Scientist: The target is a bacterial BrnT family toxin, and the site mixes exposed backbone, an acidic side chain and a hydrophobic patch. How does a nanobody satisfy polar groups that must give up water while also covering the greasy surface beside them?

The target sequence is: MQVEFDPAKDVRNIARHGVSWHSAAQFDWSSALEREDDRYDYGHRRFVALGLIAERVHVLVFTPGSHDGAVRVISLRRAEPHEARFYLGQI

The starting nanobody, numbered sequentially like the target, is: QVQLVESGGGLVQAGGSLRLSCAASGITDSINSMGWYRQAPGKERELVAGISRSGLSTYYADSVKGRFTISRDNAKNTVYLQMNSLKPEDTAVYYCAASRLGWKHPDYWGQGTQVTVSS

Predicted starting complex, target first:
């Protein structure tokens, strides 16, 4: 899985959430819970995933990347406690 | 409840191709990921390929990488396994699996479909 993102947005994400989007390359898709986010017309398909990076639950928002086998990161953060409890109760 | 029905198995010569299909029915809103496992006689069931809900993340066992392609059609709640360049060692019963999580955590299984590759 290749991970694409805007470096300027990654800097803002680090400042806001303390998580670099480079970490999305370590996201465990094999155990992830995914949902399509269709609440708005984003002009593209948008997805939300709960899953693990380095044993910690994260929330990854992403869209299809520029080519097969790539995703484009929209947001990445650590899960809030209630989100982590929900995910861990599933696995 | 989720039911999974596989089709497309059969006998094929080495080097040939088969396409497996698995249609999901029932309470399919809970399905997140889908995948294919296989079990040869005397061996443990092994994960062959997995695909996320979005279809953007996939997994392949090293033994099939480059030869097999998993895909899904969420409108039909169906997952496919395109198997090319088949080898006798691919002979197994192939099982469709569905998960409320990632493909590593199967919750539902199909009945299995036999794939036999003759030399």
């Amino acid at each position: 899985m290749q991970v694409e993102f805007d470096p300027a947005k990654d800097v803002r994400n680090i400042a806001r959430h303390g998580v670099s989007w480079h970490s999305a390359a370590q996201f465990d898709w094999s155990s992830a819970l995914e949902r399509e986010d269709d609440r708005y017309d984003y002009g593209h398909r948008r997805f939300v995933a709960l899953g693990l990076i380095a044993e910690r639950v994260h929330v990854l928002v992403f869209t299809p990347g520029s080519h097969d086998g790539a995703v484009r990161v929209i947001s990445l953060r650590r899960a809030e406690p209630h989100e982590a409890r929900f995910y861990l109760g599933q696995i | 409840q989720v039911q999974l029905v596989e089709s497309g198995g059969g006998l094929v010569q080495a080097g040939g191709s088969l396409r497996l299909s698995c249609a999901a029915s029932g309470i399919t809103d809970s399905i997140n990921s889908m995948g294919w496992y296989r079990q040869a006689p005397g061996k443990e069931r092994e994960l062959v390929a997995g695909i996320s809900r979005s279809g953007l993340s996939t997994y392949y066992a090293d033994s099939v990488k480059g030869r097999f392609t998993i895909s899904r059609d969420n409108a039909k709640n169906t997952v496919y396994l395109q198997m090319n360049s088949l080898k006798p060692e691919d002979t197994a019963v192939y099982y469709c699996a569905a998960s409320r999580l990632g493909w590593k955590h199967p919750d539902y299984w199909g009945q299995g479909t036999q794939v036999t590759v003759s030399s």

Colleague: Every structure and outcome here comes from computation, with nothing measured in an assay. In the starting model, CDR1 and CDR2 meet the target's strand around E34, CDR2 covers the hydrophobic patch, and CDR3 runs along helical S30 and S31.

Scientist: In CDR1, binder N32 hydrogen-bonds to the backbone of target A32 and E34 and rests against L33 and E34. Does N32Y leave binding unchanged?

Colleague: Yes, it is predicted to be about the same, so the starting design remains the current lead. The tyrosine holds no steady contact, while binder S54 gains target F62 and binder L56 loses target F47. Asparagine's bonds appear dispensable.

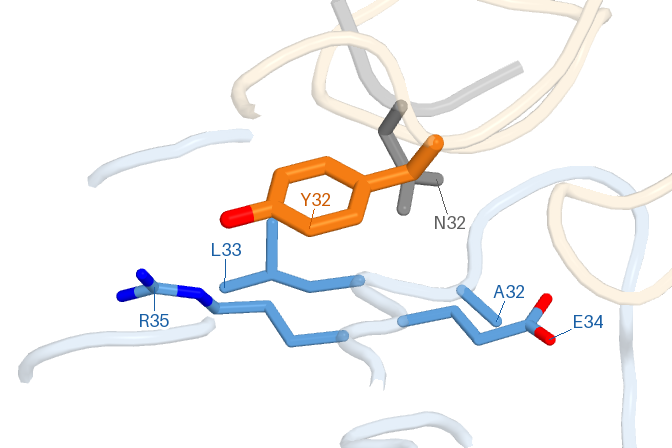
Binder N32Y near target A32, L33, E34 and R35, with the old side chain gray, the new one orange and target residues blue. Only one of the repeated predictions is pictured each time, with dashes for its possible hydrogen bonds; the text goes by what most predictions agree on, which may be fewer bonds.

Scientist: Binder L56, in CDR2, nestles among target F47, F62, P64 and V71. Would the L56N mutant bind more weakly than the current lead, or more strongly?

Colleague: More weakly, the prediction says. Asparagine keeps only P64. A polar amide is probably a poor substitute for leucine on a patch made of rings and methyl groups.

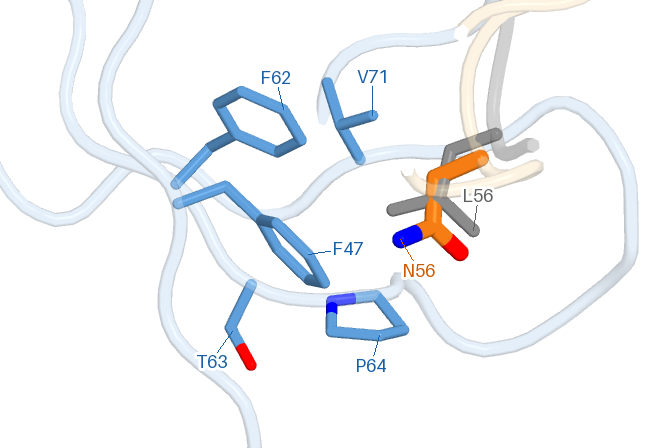
Binder L56N beside target F47, F62, P64 and V71.

Scientist: Is N32K, replacing the binder's amide that bonds to the target's A32 and E34 backbone, likely to make it stickier?

Colleague: No, it is predicted to be far less sticky, and the model cannot place it confidently. Lysine might seem a natural partner for target E34, but a nearby opposite charge guarantees nothing without suitable geometry.

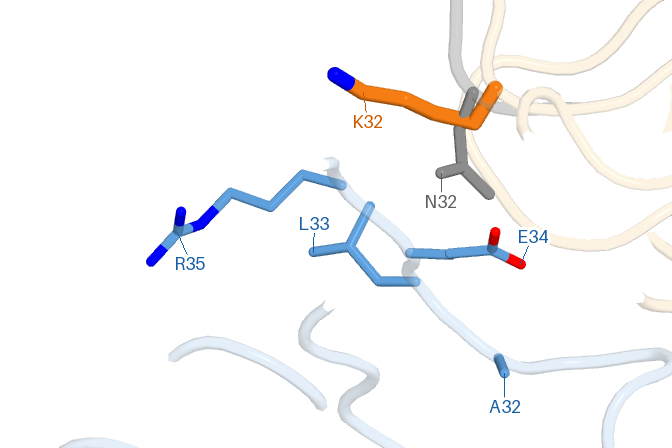
Binder N32K near target A32, L33, E34 and R35.

Scientist: In CDR3, binder W103 lies against target W29 and S30 and shares a backbone hydrogen bond with S30. True or false: with W103F, the binder no longer binds as well as the current lead.

Colleague: True, predicted binding falls, and no reliable pose emerges. Phenylalanine is smaller and lacks a polar group on its ring, and either difference might matter.

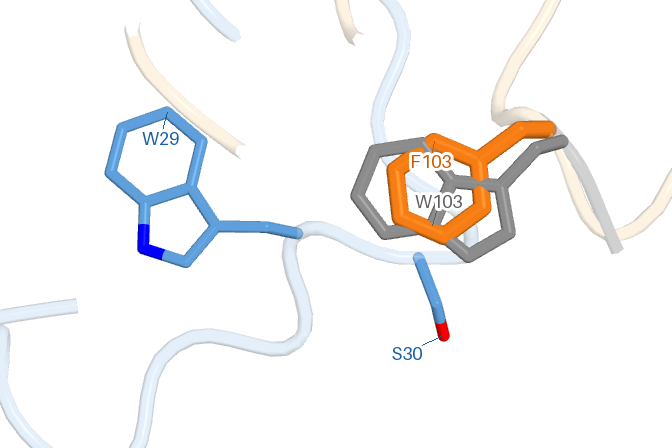
Binder W103F beside target W29 and S30.

Scientist: Binder L101, also in CDR3, touches target L33, Q90 and I91. Does L101T leave binding unchanged?

Colleague: No, predicted binding goes up, and this mutant becomes the current lead. Threonine touches the same residues, so the contacts don't explain the gain. Its compact, partly polar side chain may suit a spot where glutamine borders hydrophobic residues.

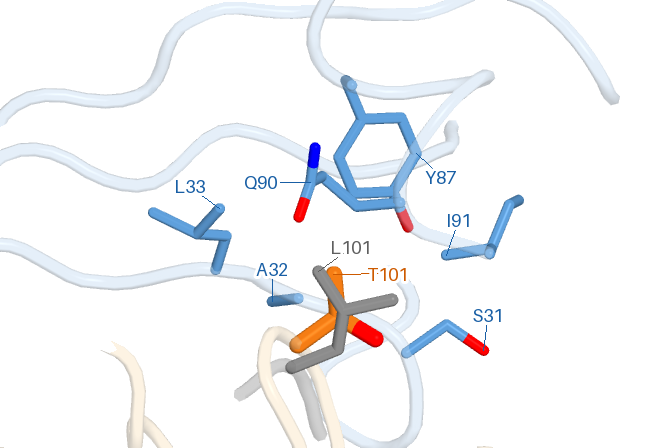
Binder L101T near target L33, Y87, Q90 and I91.

Scientist: Binder S54, in CDR2, hydrogen-bonds to target E34 through both backbone and side chain, and touches F47. Would S54L bind more weakly or more strongly?

Colleague: Far more weakly, by prediction, with no dependable placement on the target. Leucine could suit F47 in principle, but it removes the hydroxyl and probably crowds the glutamate.

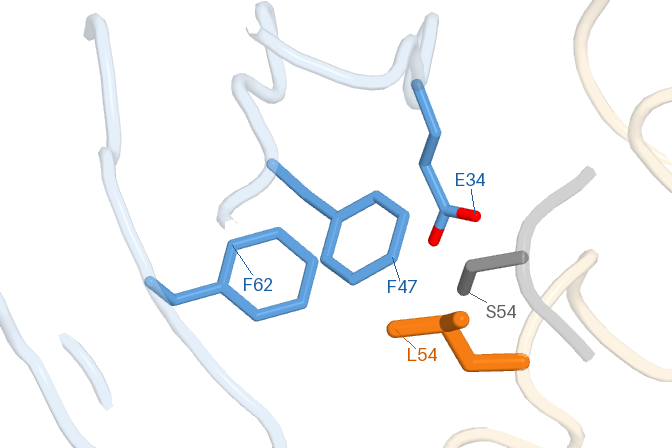
Binder S54L beside target E34, F47 and F62.

Scientist: Binder G102, in CDR3, pairs its backbone with that of target A32. Is G102T likely to make the binder stickier?

Colleague: No, it is expected to be much less sticky, and its position on the target becomes uncertain. Glycine permits close approach and unusual backbone angles, and a branched side chain could spoil either.

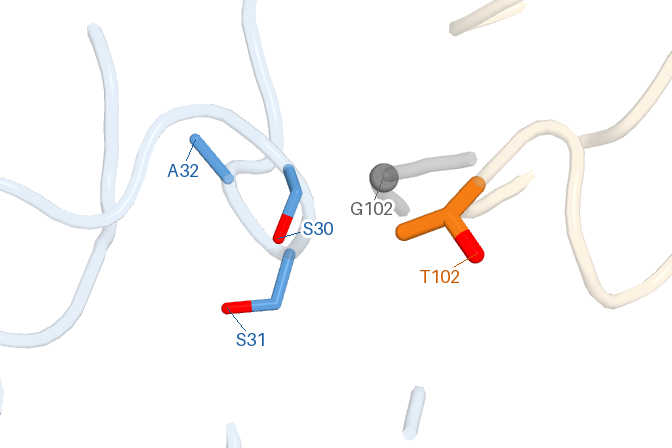
Binder G102T near target S30, S31 and A32.

Scientist: Next is N32H, at the binder asparagine that bonds to the target's A32 and E34 backbone. True or false: it binds less well than the current lead.

Colleague: True, the predicted loss is large, without a trustworthy pose. Size alone cannot be the reason, since the larger tyrosine was tolerated in the starting design. The contacts leave that difference unexplained.

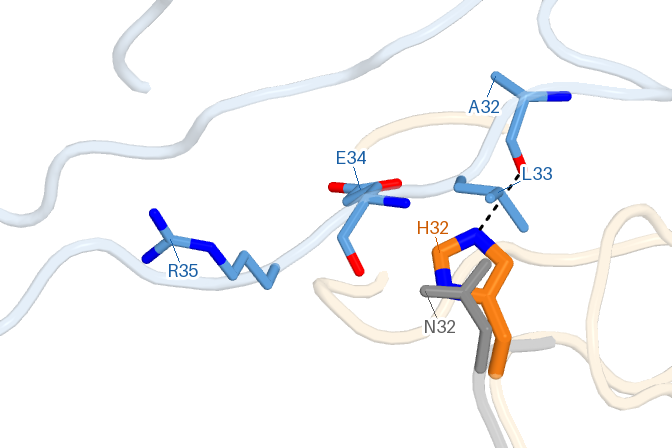
Binder N32H near target A32, L33, E34 and R35.

Scientist: Does N32S, shortening that same binder residue against target A32, L33 and E34, leave binding unchanged?

Colleague: No, computed binding improves, so the current lead now carries L101T and N32S. Serine gives up the bond to target A32 but keeps the E34 backbone bond and the packing against L33 and E34. Binder R53 gains target R35, while binder L56 loses target F47. A short hydroxyl side chain may fit the strand more comfortably.

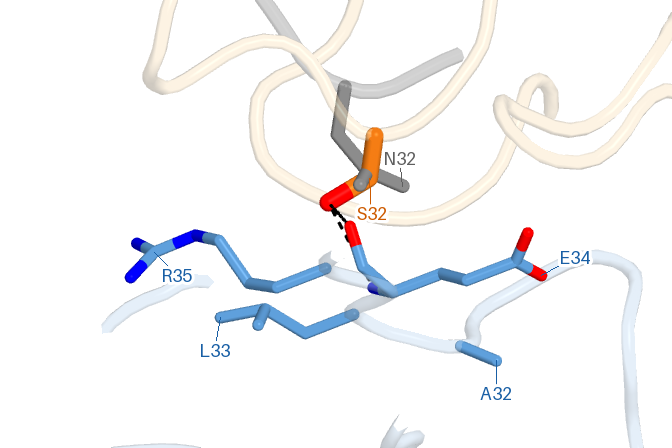
Binder N32S near target A32, L33, E34 and R35.

Scientist: Take S54N with S57R, both in CDR2. Binder S54 grips target E34 and touches F47, while binder S57 leans on target W29. Is the pair weaker or stronger?

Colleague: Much weaker, the model suggests. Arginine keeps W29 and reaches target M1 and the G69 backbone. Asparagine keeps F47 and a side-chain bond to E34, but the backbone bond goes. Binder R53 also loses target E34 and R35, and binder L56 loses V71. The loop probably shifts, though neither mutation can be blamed alone.

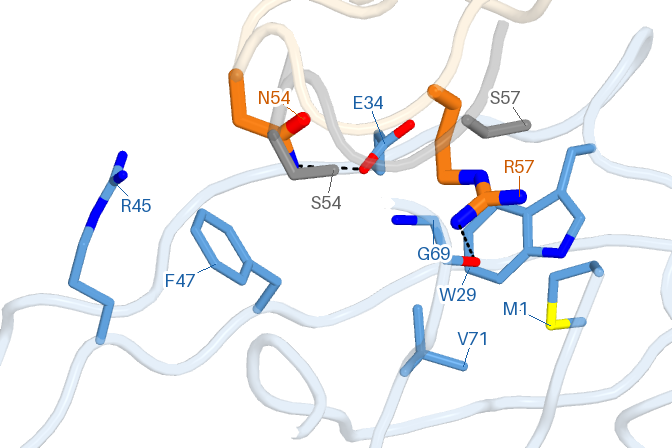
Binder S54N and S57R near target M1, W29, E34, F47 and G69.

Scientist: S54T keeps a hydroxyl where the binder's serine bonds to target E34 and touches F47. Is it likely to be stickier?

Colleague: No, it is predicted to be far less sticky. Threonine still touches F47 and bonds to E34, as binder S52 now does too, but its backbone bond is lost. Binder S32 and R53 stop packing against E34, and R53 leaves target R35. An extra methyl seems enough to disturb the fit.

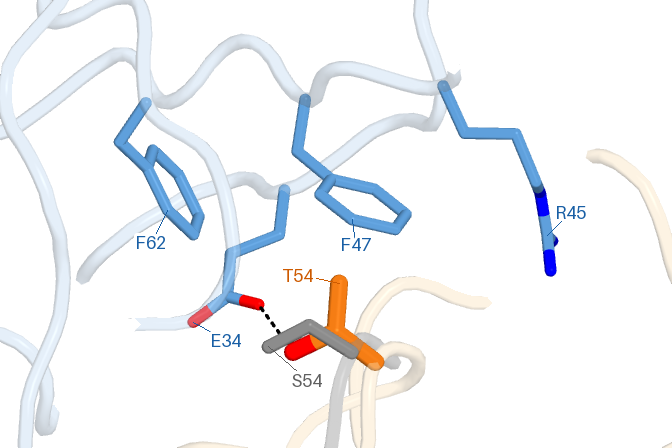
Binder S54T beside target E34, R45, F47 and F62.

Scientist: True or false: with S54D, replacing the binder's hydrogen-bond donor to target E34, binding falls below the current lead's.

Colleague: True, it drops sharply in the prediction, and no convincing complex forms. Aspartate normally cannot donate that side-chain bond, and it would put one negative charge beside another.

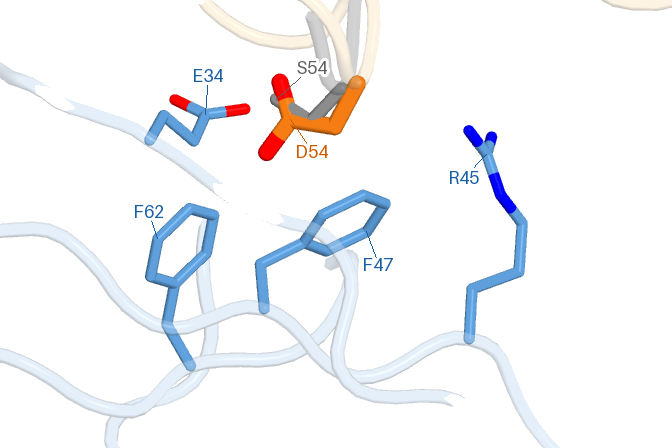
Binder S54D, laid onto the earlier design's pose, near target E34, R45, F47 and F62.

Scientist: The current lead, with T101 and S32, still has W103 against target W29 and S30. Does W103F leave binding unchanged in this setting?

Colleague: No, predicted binding goes down a long way. Phenylalanine makes no lasting contact, binder S32 loses its packing on target L33 and E34, and binder L56 loses P64. Binder S52, R53 and N74 pick up target E34, E36 and R45, respectively. That suggests the nanobody shifts when this part of CDR3 lets go.

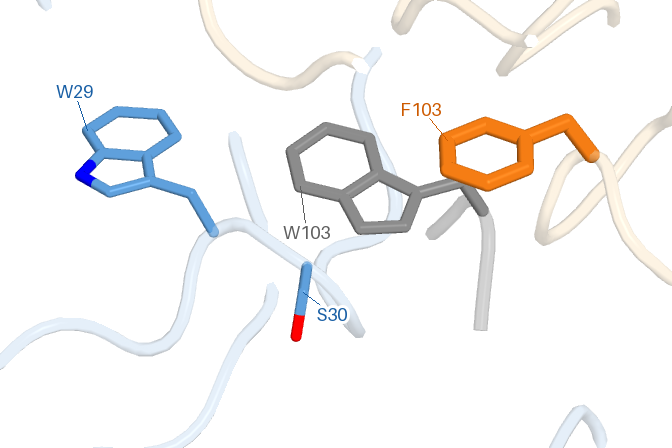
Binder W103F beside target W29 and S30.

Scientist: Binder S32 sits against target L33 and E34 and bonds to the E34 backbone. Would S32K bind more weakly or more strongly?

Colleague: Far more weakly, according to the model, which finds no clear pose. As before, lysine's long, charged side chain appears ill suited to this stretch of backbone.

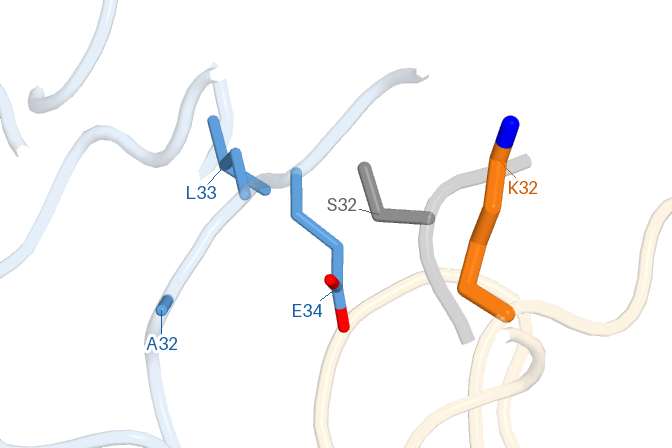
Binder S32K near target A32, L33 and E34.

Scientist: Consider S54R with G102L. Binder S54 bonds to target E34, and binder G102 to the backbone of target A32. Is the combination likely to be stickier?

Colleague: No, expected binding is much poorer, and the placement is unreliable. Both mutations add bulk where the binder's backbone approaches the target, so crowding is plausible, but their effects cannot be separated.

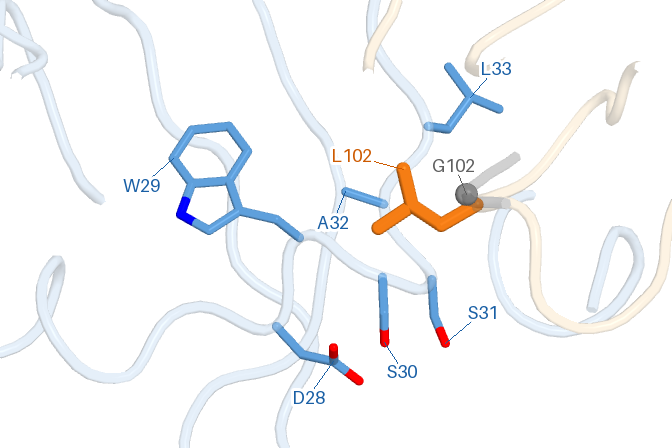
Binder G102L, laid onto the earlier design's pose, near target S30, S31, A32 and L33.

Scientist: S32G removes the binder side chain that meets target L33 and E34. True or false: it no longer binds as well as the current lead.

Colleague: False, it is predicted to bind about as well, and the current lead stays. Glycine has no persistent contact, and binder R53 loses target R35. Serine's advantage over asparagine therefore probably owes little to its hydrogen bond.

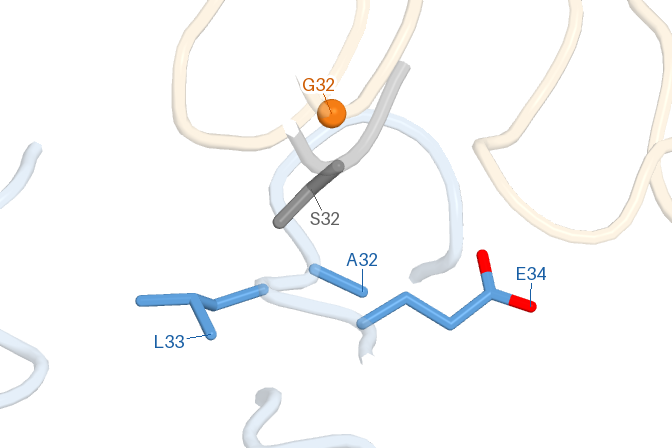
Binder S32G near target A32, L33 and E34.

Scientist: Now pair S32K with L56R. Binder S32 meets target L33 and E34, and binder L56 covers target F62, P64 and V71. Is binding unchanged?

Colleague: No, computed binding falls steeply, with no credible pose. S32K alone already did that, so this says little about arginine, although burying a charge on a hydrophobic patch is generally costly.

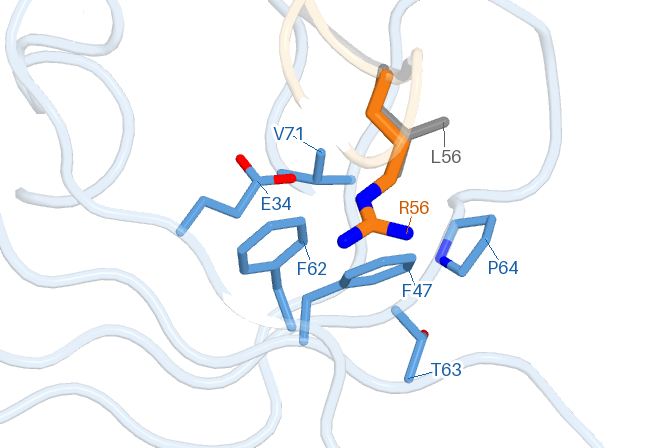
Binder L56R, laid onto the earlier design's pose, near target F47, F62, P64 and V71.

Scientist: Would S54V, at the binder serine between target E34 and F47, bind more weakly or more strongly?

Colleague: Much more weakly, in the prediction, and the model cannot settle on an arrangement. Valine has threonine's branching without its hydroxyl, so it probably both crowds E34 and leaves it short of a partner.

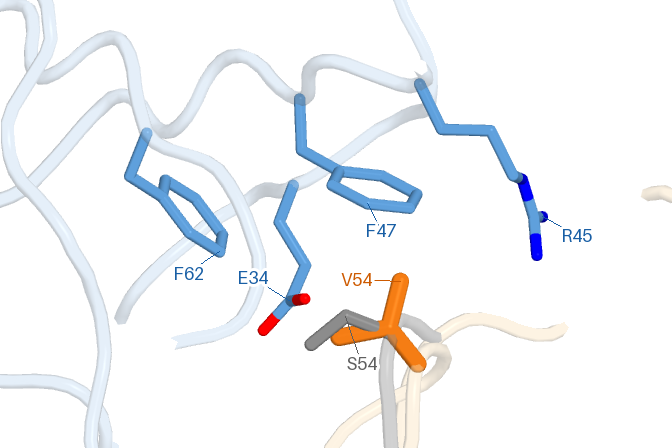
Binder S54V beside target E34, R45, F47 and F62.

Scientist: Take W103Y with K104N. In the current lead, both binder residues touch target S30 and bond to its backbone, and W103 also touches W29. Is this mutant likely to be stickier?

Colleague: Yes, it is predicted to be stickier and becomes the current lead. Both backbone bonds survive. Tyrosine gives up W29, while asparagine adds hydrogen bonds to target S30 and S31. Binder G102 gains a backbone bond to target S31, binder T101 reaches Y87, and binder S52 bonds to E34, although binder S32 and R53 lose some packing. A richer polar network may explain the gain, but neither mutation can take the credit alone.

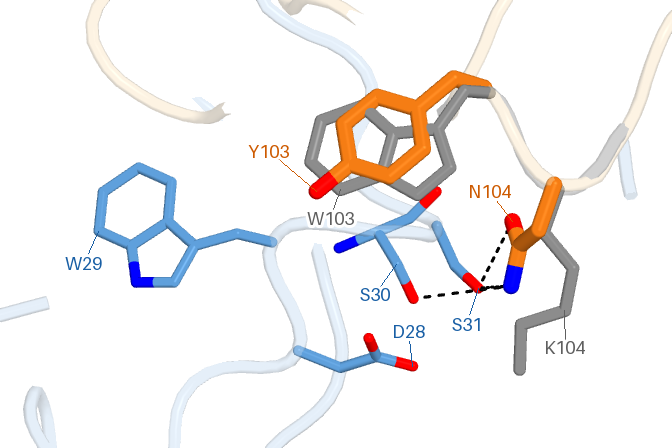
Binder W103Y and K104N near target D28, W29, S30 and S31.

Scientist: Which design comes out best overall?

Colleague: The one carrying N32S, L101T, W103Y and K104N. It is predicted to bind far better than the start, with moderate confidence in the modelled interface.

Its sequence is: QVQLVESGGGLVQAGGSLRLSCAASGITDSISSMGWYRQAPGKERELVAGISRSGLSTYYADSVKGRFTISRDNAKNTVYLQMNSLKPEDTAVYYCAASRTGYNHPDYWGQGTQVTVSS

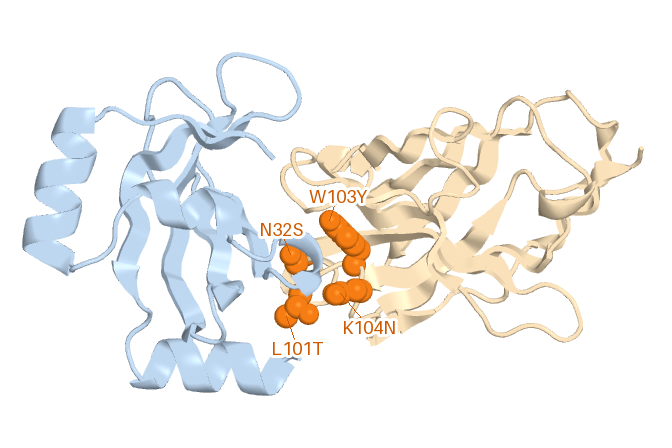
The whole final complex, with the target pale blue, the binder pale orange and side chains that differ from the start as orange spheres.

Scientist: So what does this target want from a binder?

Colleague: The predictions favor small polar residues around target E34, above all serine at binder position 54, where even threonine is costly. They favor leucine over asparagine at binder 56, covering target F62, P64 and V71. At binder 32, serine or glycine serves, and the contacts seem optional.

In CDR3, they favor threonine at 101, against target L33, Y87, Q90 and I91, and glycine at 102, pairing with the target's backbone. Tyrosine at 103 and asparagine at 104 are favored together, along target S30 and S31. On the binder, they argue against lysine or histidine at 32, anything larger than serine at 54, added bulk at 102 and phenylalanine at 103.